# A Nanobody Interface with a Rhodococcus PE-PPE Domain-Containing Protein

The starting design was a nanobody that sat with all three complementarity-determining regions (CDRs) against helices and loops of its target, a PE-PPE domain-containing protein from Rhodococcus. All structures and binding outcomes here were predicted by computation, and none was measured.

Target sequence: MRIVGFSQGAAVAGDVLADLAHASDRPADLSGLLIADARTSGTGAEVVVPAALPGISPSGARAGFGDVPVATLCAAGDAVCDMVDPLSDPTGAAGRIEGYCALRQHYSTPVVDGVPFVDAMVALVEHPRTTEVRIVP

Starting nanobody: EVQLVESGGGLVQPGRSLTLSCAASGSTSGTIYLGWYRQAPGKQRELVAAIVFSYIYYADSVKGRFTISRDNAKNSIYLQMNSLRPEDTALYYCARADFNGDFTMYWGQGTQVTVSS

Co-folded model of the target and the binder:
Amino acid sequence: MRIVGFSQGAAVAGDVLADLAHASDRPADLSGLLIADARTSGTGAEVVVPAALPGISPSGARAGFGDVPVATLCAAGDAVCDMVDPLSDPTGAAGRIEGYCALRQHYSTPVVDGVPFVDAMVALVEHPRTTEVRIVP
Amino acid sequence: EVQLVESGGGLVQPGRSLTLSCAASGSTSGTIYLGWYRQAPGKQRELVAAIVFSYIYYADSVKGRFTISRDNAKNSIYLQMNSLRPEDTALYYCARADFNGDFTMYWGQGTQVTVSS
Repeated sequence: MRIVGFSQGAAVAGDVLADLAHASDRPADLSGLLIADARTSGTGAEVVVPAALPGISPSGARAGFGDVPVATLCAAGDAVCDMVDPLSDPTGAAGRIEGYCALRQHYSTPVVDGVPFVDAMVALVEHPRTTEVRIVP
Repeated sequence: EVQLVESGGGLVQPGRSLTLSCAASGSTSGTIYLGWYRQAPGKQRELVAAIVFSYIYYADSVKGRFTISRDNAKNSIYLQMNSLRPEDTALYYCARADFNGDFTMYWGQGTQVTVSS
């Protein structure tokens, strides 16, 4: 079973992957590809954004994927998957939010590990491996 | 759909004050960022003041002269500009970001501030 998600779809796909990874009836050949995941460990907006404000209810970190191969792709400075704690680095958080719309277009054109992004995605779906790729815009 | 409308710009003499307003229409749930930007002719847009969650940021060039505030009941943000200088002349924009698992950024059309004798 291959599970692929982008942006809000990555957050959902990642939650499903984490649940299945620890399920007693885990599917055979389970793997995932997450692009711009808001629950990226240590840097996802759902992980670093404080819960203190009205109308903000961040999901927090996941339990992880165990031995399930999950590749994660994130553009450096992406406010969704590469956010900073706004209480300790408010100018860094503001800069990421300010630049978000311009940065999101880099997921369609960049090169990953020496290959075009689309080809890298196909390779990771066909040959799943655990990796965390920070795409330089 | 959220729309942001700036008002309160104009022509003023150096040393005078202006208050800019930015009214938002539509839902404001999940707002994590409110900012005022300015752009002078031939220059890059710069962040002037922002509310980032509960933290208030000011650019060094405006600290002690400008104050950002918000009124949640009126769905509005304000920029009080005191002791205006010719170098404050610019088109001023408000901006807002909402977060609900993803970021949505909204921009106003801008209001002109001109500081001249």

Numbering is sequential along each chain and follows no antibody scheme. CDR1 lay against target Ile56, Ala94 and Ile97, while CDR2 covered a nonpolar surface including target Leu53, Pro86 and Pro90. CDR3 reached target Gln8, Glu46, Val80 and Tyr100, among others. Each mutant was compared with its parent, the best design up to that point.

## CDR2 and its neighbouring loops

Introduced into the starting design, p.Tyr55Arg produced a large gain in predicted binding. In CDR2, Tyr55 had rested on target Pro90. Arginine kept that contact, lay against target Leu87 and hydrogen-bonded to its backbone, suggesting that a long, flexible donor suited this loop. The mutant became the parent.

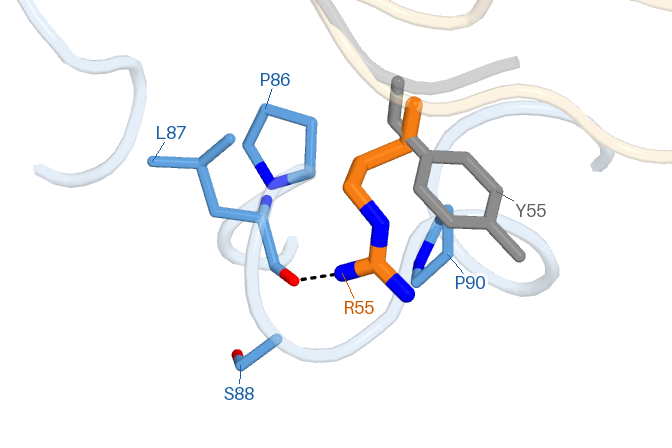
The p.Tyr55Arg replacement, with the old side chain gray, the new one orange, and target Pro86, Leu87, Ser88 and Pro90 blue. Dashes in these pictures mark polar contacts in a single prediction; the text goes by what most predictions agree on, which may be fewer bonds.

Together, p.Ser54Thr and p.Gly101Ile yielded a binder predicted to grip more firmly, and both were carried forward. In CDR2, Ser54 had only grazed target Leu87, whereas threonine settled against target Leu53. In CDR3, Ile101 traded glycine's backbone hydrogen bond to target Glu46 for contact with target Gln8. Either replacement could have been responsible.

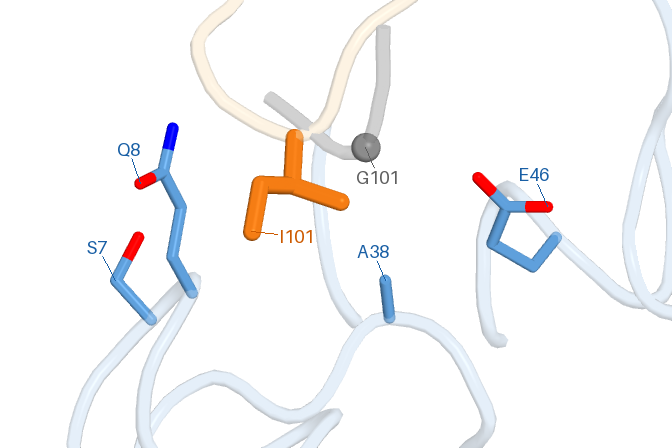
The p.Gly101Ile replacement beside target Ser7, Gln8, Ala38 and Glu46.

Given p.Tyr33Thr and p.Met105Ile, expected binding was greatly diminished, and the parent was retained. Tyr33 in CDR1 had touched target Ala94 and Ile97 and hydrogen-bonded to Glu98, while Met105 in CDR3 met target Ile97 and Glu98. Shorter, branched side chains may have fitted this helix poorly, but the mutant could not be placed reliably, so its contacts were unknown.

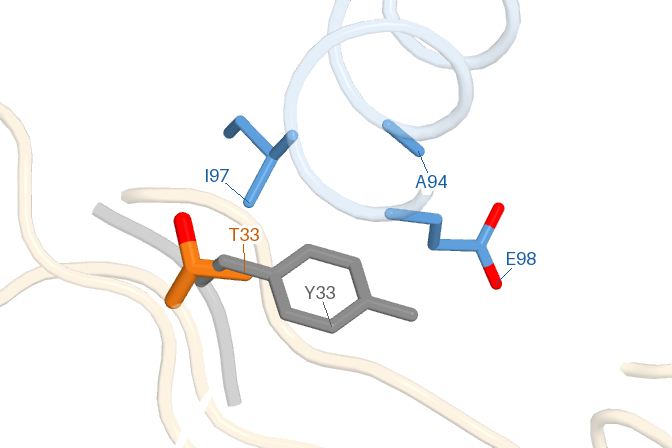
The p.Tyr33Thr replacement, overlaid on the parent's pose, near target Ala94, Ile97 and Glu98.

## CDR3 position 99 and the CDR2 surface

In the parent, p.Phe99Tyr produced essentially no net change in predicted binding and was not kept. Both rings lay against target Glu46, Val49 and Ile56. Tyrosine added hydrogen bonds to target Glu46 and the Ala45 backbone but lost contact with Pro58. The new bonds may only have repaid the cost of removing water from the hydroxyl.

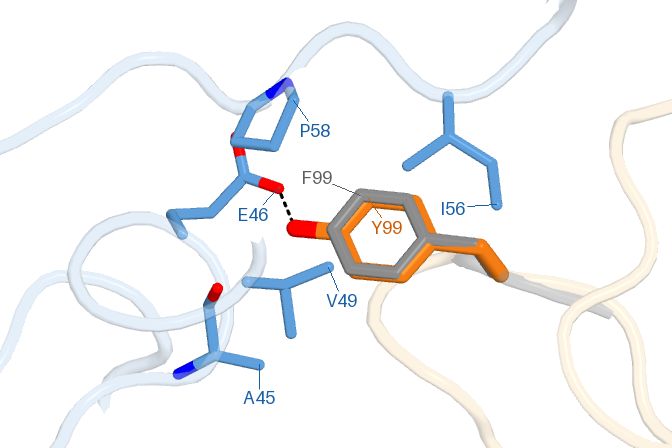
The p.Phe99Tyr replacement among target Ala45, Glu46, Val49, Ile56 and Pro58.

Combining p.Val52Pro and p.Arg55Gln gave a binder modelled to hold less firmly, so neither was adopted. Binder Pro52 preserved valine's contacts with target Pro90 and Ala94, but the shorter Gln55 lost the hydrogen bond to target Leu87. That loss, or proline's constraint on the CDR2 backbone, could have explained the decline.

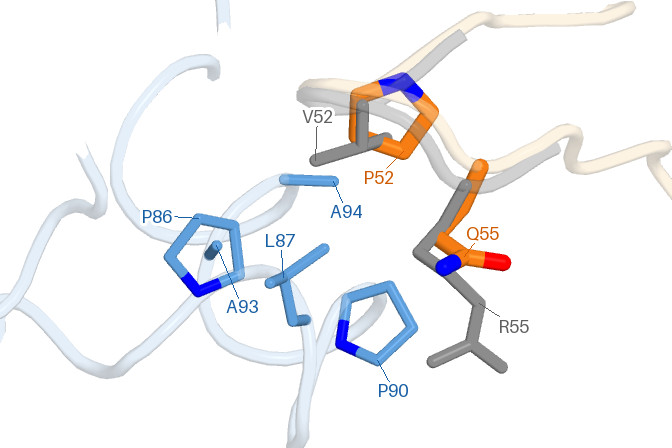
The p.Arg55Gln and p.Val52Pro replacements beside target Leu87, Pro90 and Ala94.

With p.Tyr57Ile and p.Phe99Tyr, expected binding improved, and this mutant became the parent. In CDR2, Tyr57 had made no consistent contact, whereas isoleucine met the nonpolar ring of target Pro90. Binder Tyr99 again hydrogen-bonded to target Glu46. Because p.Phe99Tyr alone had been neutral, the gain probably came from Ile57, by itself or in concert with Tyr99.

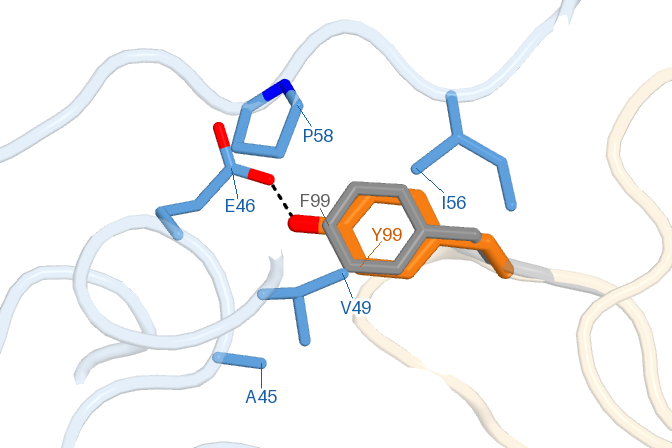
The p.Phe99Tyr replacement with target Ala45, Glu46, Val49 and Ile56.

Introduced into this parent, p.Phe53Thr and p.Tyr99Ile produced a loss in predicted binding and were discarded. Binder Phe53 had bridged two target loops, from Val49, Leu53 and Ile56 across to Pro86 and Leu87, but threonine reached only Pro86. Binder Ile99 gave up target Ala45 and Glu46. Both replacements removed a broad ring, and either may have contributed.

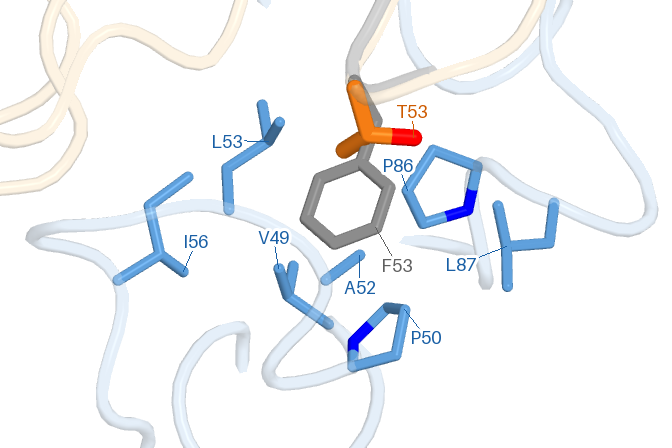
The p.Phe53Thr replacement among target Val49, Leu53, Ile56, Pro86 and Leu87.

## Around binder positions 30 and 101

The pair p.Gly30Phe and p.Val52Ala yielded a binder predicted to grip far less firmly, and the parent stood. In CDR1, Gly30 had shared a backbone hydrogen bond with target Pro54; phenylalanine instead leaned on target Pro54, Gly55 and Ile56. Binder Ala52 touched target Ala94 in place of Pro90. Binder Tyr33 and framework Tyr37 also lost their hydrogen bonds to target Glu98, suggesting a wider shift in seating.

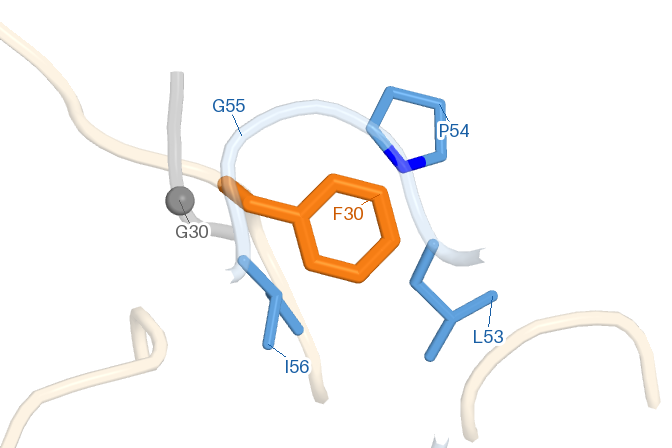
The p.Gly30Phe replacement beside target Leu53, Pro54, Gly55 and Ile56.

Given p.Gly30Tyr and p.Ile101Val, expected binding was about the same, and neither was kept. Binder Tyr30 lost the bond to target Pro54 and merely brushed Gly55 and Ile56. Binder Val101 scarcely reached target Gln8, where isoleucine had met both Gln8 and Val80. This tolerance of a ring at position 30 cast suspicion on Ala52 in the preceding mutant, without isolating it.

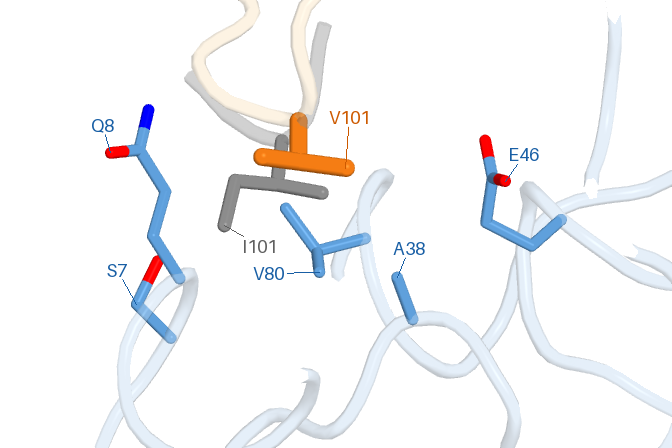
The p.Ile101Val replacement near target Gln8, Ala38, Glu46 and Val80.

On its own, p.Ile101Gly produced no appreciable change in computed binding, and the parent kept Ile101. Glycine only skimmed target Gln8 and Val80, so isoleucine's packing there appeared dispensable. This pointed to binder Thr54 as the source of their earlier joint gain. The contacts did not explain why, since Thr54 lost touch with target Leu53 here at no evident cost.

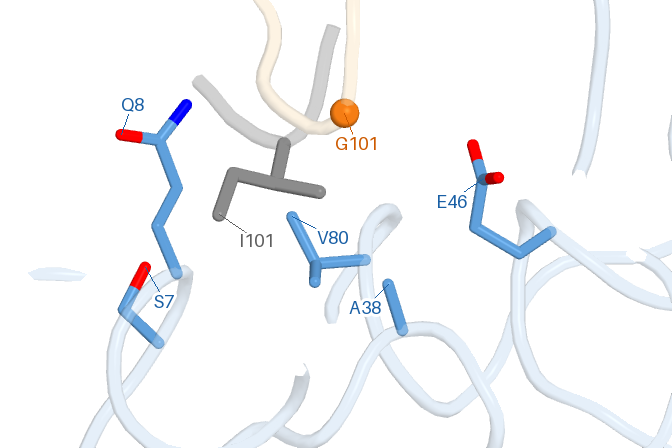
The p.Ile101Gly replacement near target Ser7, Gln8, Glu46 and Val80.

## The nonpolar surface around target Val49, Met83 and Ile97

Together, p.Arg55Gln and p.Phe103Asp yielded a binder expected to hold far less firmly, and both were rejected. No dependable pose emerged. In the parent, Arg55 bonded to the backbone of target Leu87, and Phe103 of CDR3 nestled among target Ala45, Ala79, Val80, Met83, Ile97 and Tyr100. Burying a carboxylate in that hydrophobic pocket would probably have been costly, although losing arginine may have added to the damage.

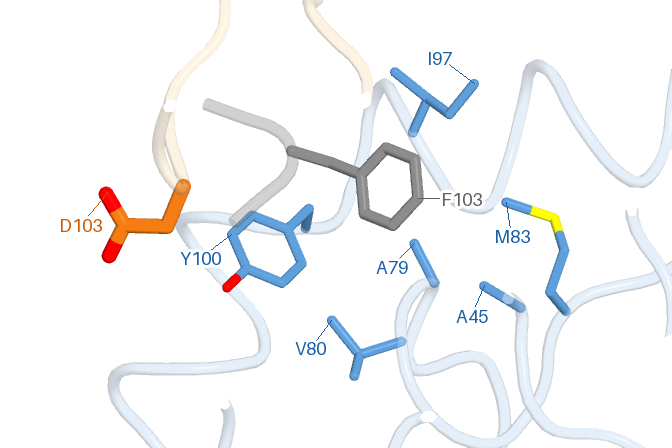
The p.Phe103Asp replacement, overlaid on the parent's pose, among target Val80, Met83, Ile97 and Tyr100.

With p.Phe103Leu alone, predicted binding was diminished, so phenylalanine stayed. Leucine retained target Ala79 and Tyr100 but lost Ala45, Val80, Met83 and Ile97. Hydrophobic character alone thus seemed insufficient, and the pocket apparently called for the breadth of a ring.

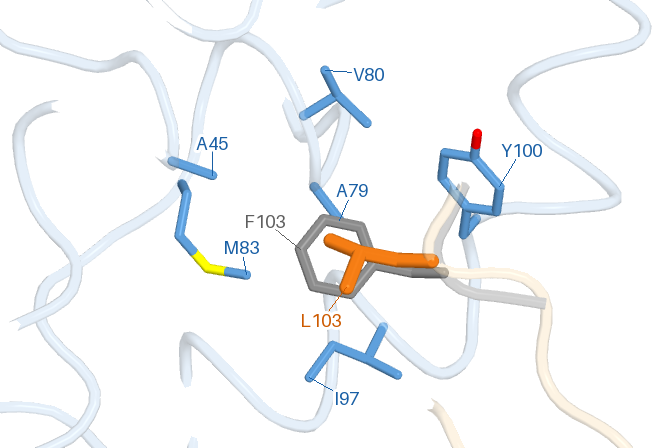
The p.Phe103Leu replacement among target Ala45, Ala79, Val80, Met83, Ile97 and Tyr100.

Placed in the parent, p.Thr31Met and p.Val52Phe produced a loss in modelled binding and were dropped. Position 31 in CDR1 hardly touched the target with either side chain. Binder Phe52 spread beyond target Pro90 to Pro86, Ala93, Ala94 and Ile97, but binder Ile32, Tyr33 and Thr54 all lost packing. The ring may have won its contacts by crowding its neighbours.

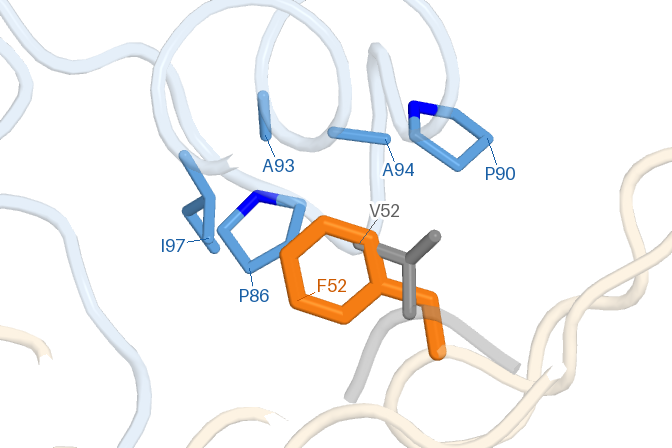
The p.Val52Phe replacement against target Pro86, Pro90, Ala93, Ala94 and Ile97.

The replacement p.Ile32Phe gave a binder predicted to grip about as firmly as the parent, which was retained. This CDR1 residue kept target Val49 and exchanged Ile56 for Met83, Pro86 and Ile97, while binder Tyr33 lost its hydrogen bond to target Glu98. The gains and losses plausibly cancelled.

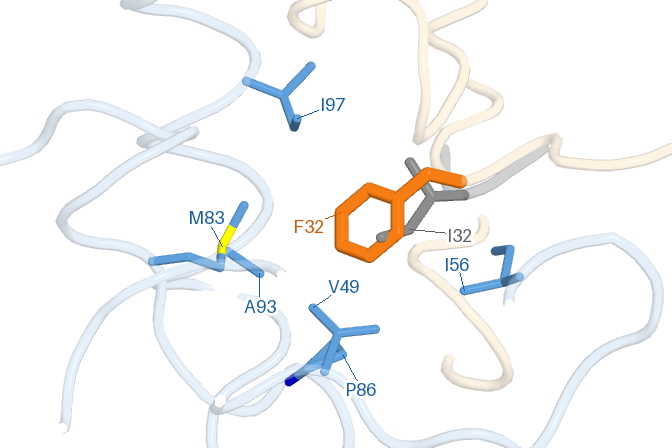
The p.Ile32Phe replacement among target Val49, Ile56, Met83, Pro86 and Ile97.

Given p.Tyr99Leu, expected binding declined, and tyrosine remained. Leucine touched only target Val49, forfeiting Ala45, Ile56 and Glu46, along with the hydrogen bond. Since phenylalanine had earlier matched tyrosine, the missing ring was a likelier cause than the missing hydroxyl.

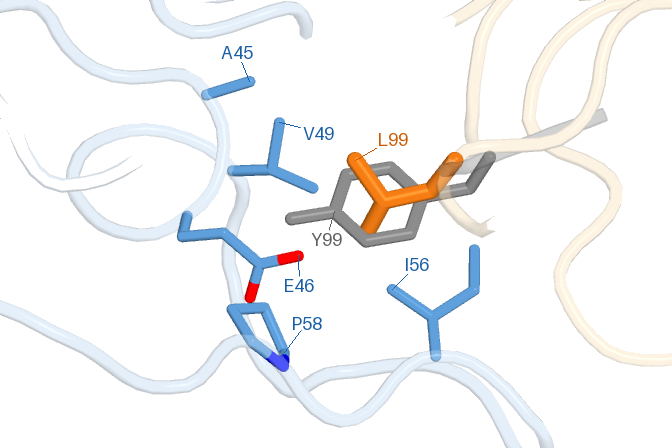
The p.Tyr99Leu replacement beside target Ala45, Glu46, Val49 and Ile56.

Introduced together, p.Tyr99Phe and p.Phe103Val produced a large loss in predicted binding and were not adopted. Binder Phe99 held only target Ala45 and Glu46, and binder Val103 reached only target Tyr100. The earlier single mutants suggested that an underfilled pocket at position 103 was the main cause, although valine was never tested alone.

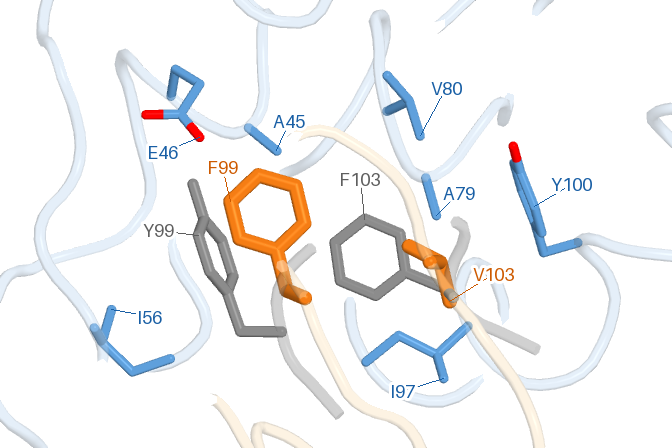
The p.Tyr99Phe and p.Phe103Val replacements with target Ala45, Glu46, Val80 and Tyr100.

## The interface as a whole

The best design overall carried p.Ser54Thr, p.Tyr55Arg, p.Tyr57Ile, p.Phe99Tyr and p.Gly101Ile. Its predicted binding was far better than that of the starting design, and its interface was modelled with confidence.

Final nanobody: EVQLVESGGGLVQPGRSLTLSCAASGSTSGTIYLGWYRQAPGKQRELVAAIVFTRIIYADSVKGRFTISRDNAKNSIYLQMNSLRPEDTALYYCARADYNIDFTMYWGQGTQVTVSS

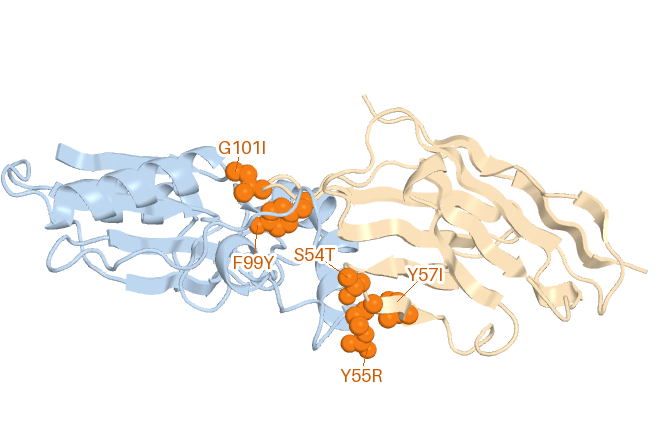
The whole final complex, with the target pale blue, the binder pale orange and side chains that differ from the start as orange spheres.

The predictions favored aromatic rings on this target's nonpolar patches: phenylalanine at binder position 103, either phenylalanine or tyrosine at 99 and, less certainly, phenylalanine at 53. Elsewhere in CDR2 they favored Arg55 reaching the backbone of target Leu87, Ile57 and a medium-sized Val52 against target Pro90, and probably threonine at binder position 54. Binder Tyr33 and Met105, tested only as a pair, appeared worth preserving against target Ile97 and Glu98, whereas binder positions 30, 32 and 101 tolerated some variation.

The predictions argued against exchanging the central rings for smaller side chains, and probably against placing charge in the pocket around binder Phe103 or altering the bulk of binder Val52. Extra contacts or hydrogen bonds did not by themselves ensure better predicted binding.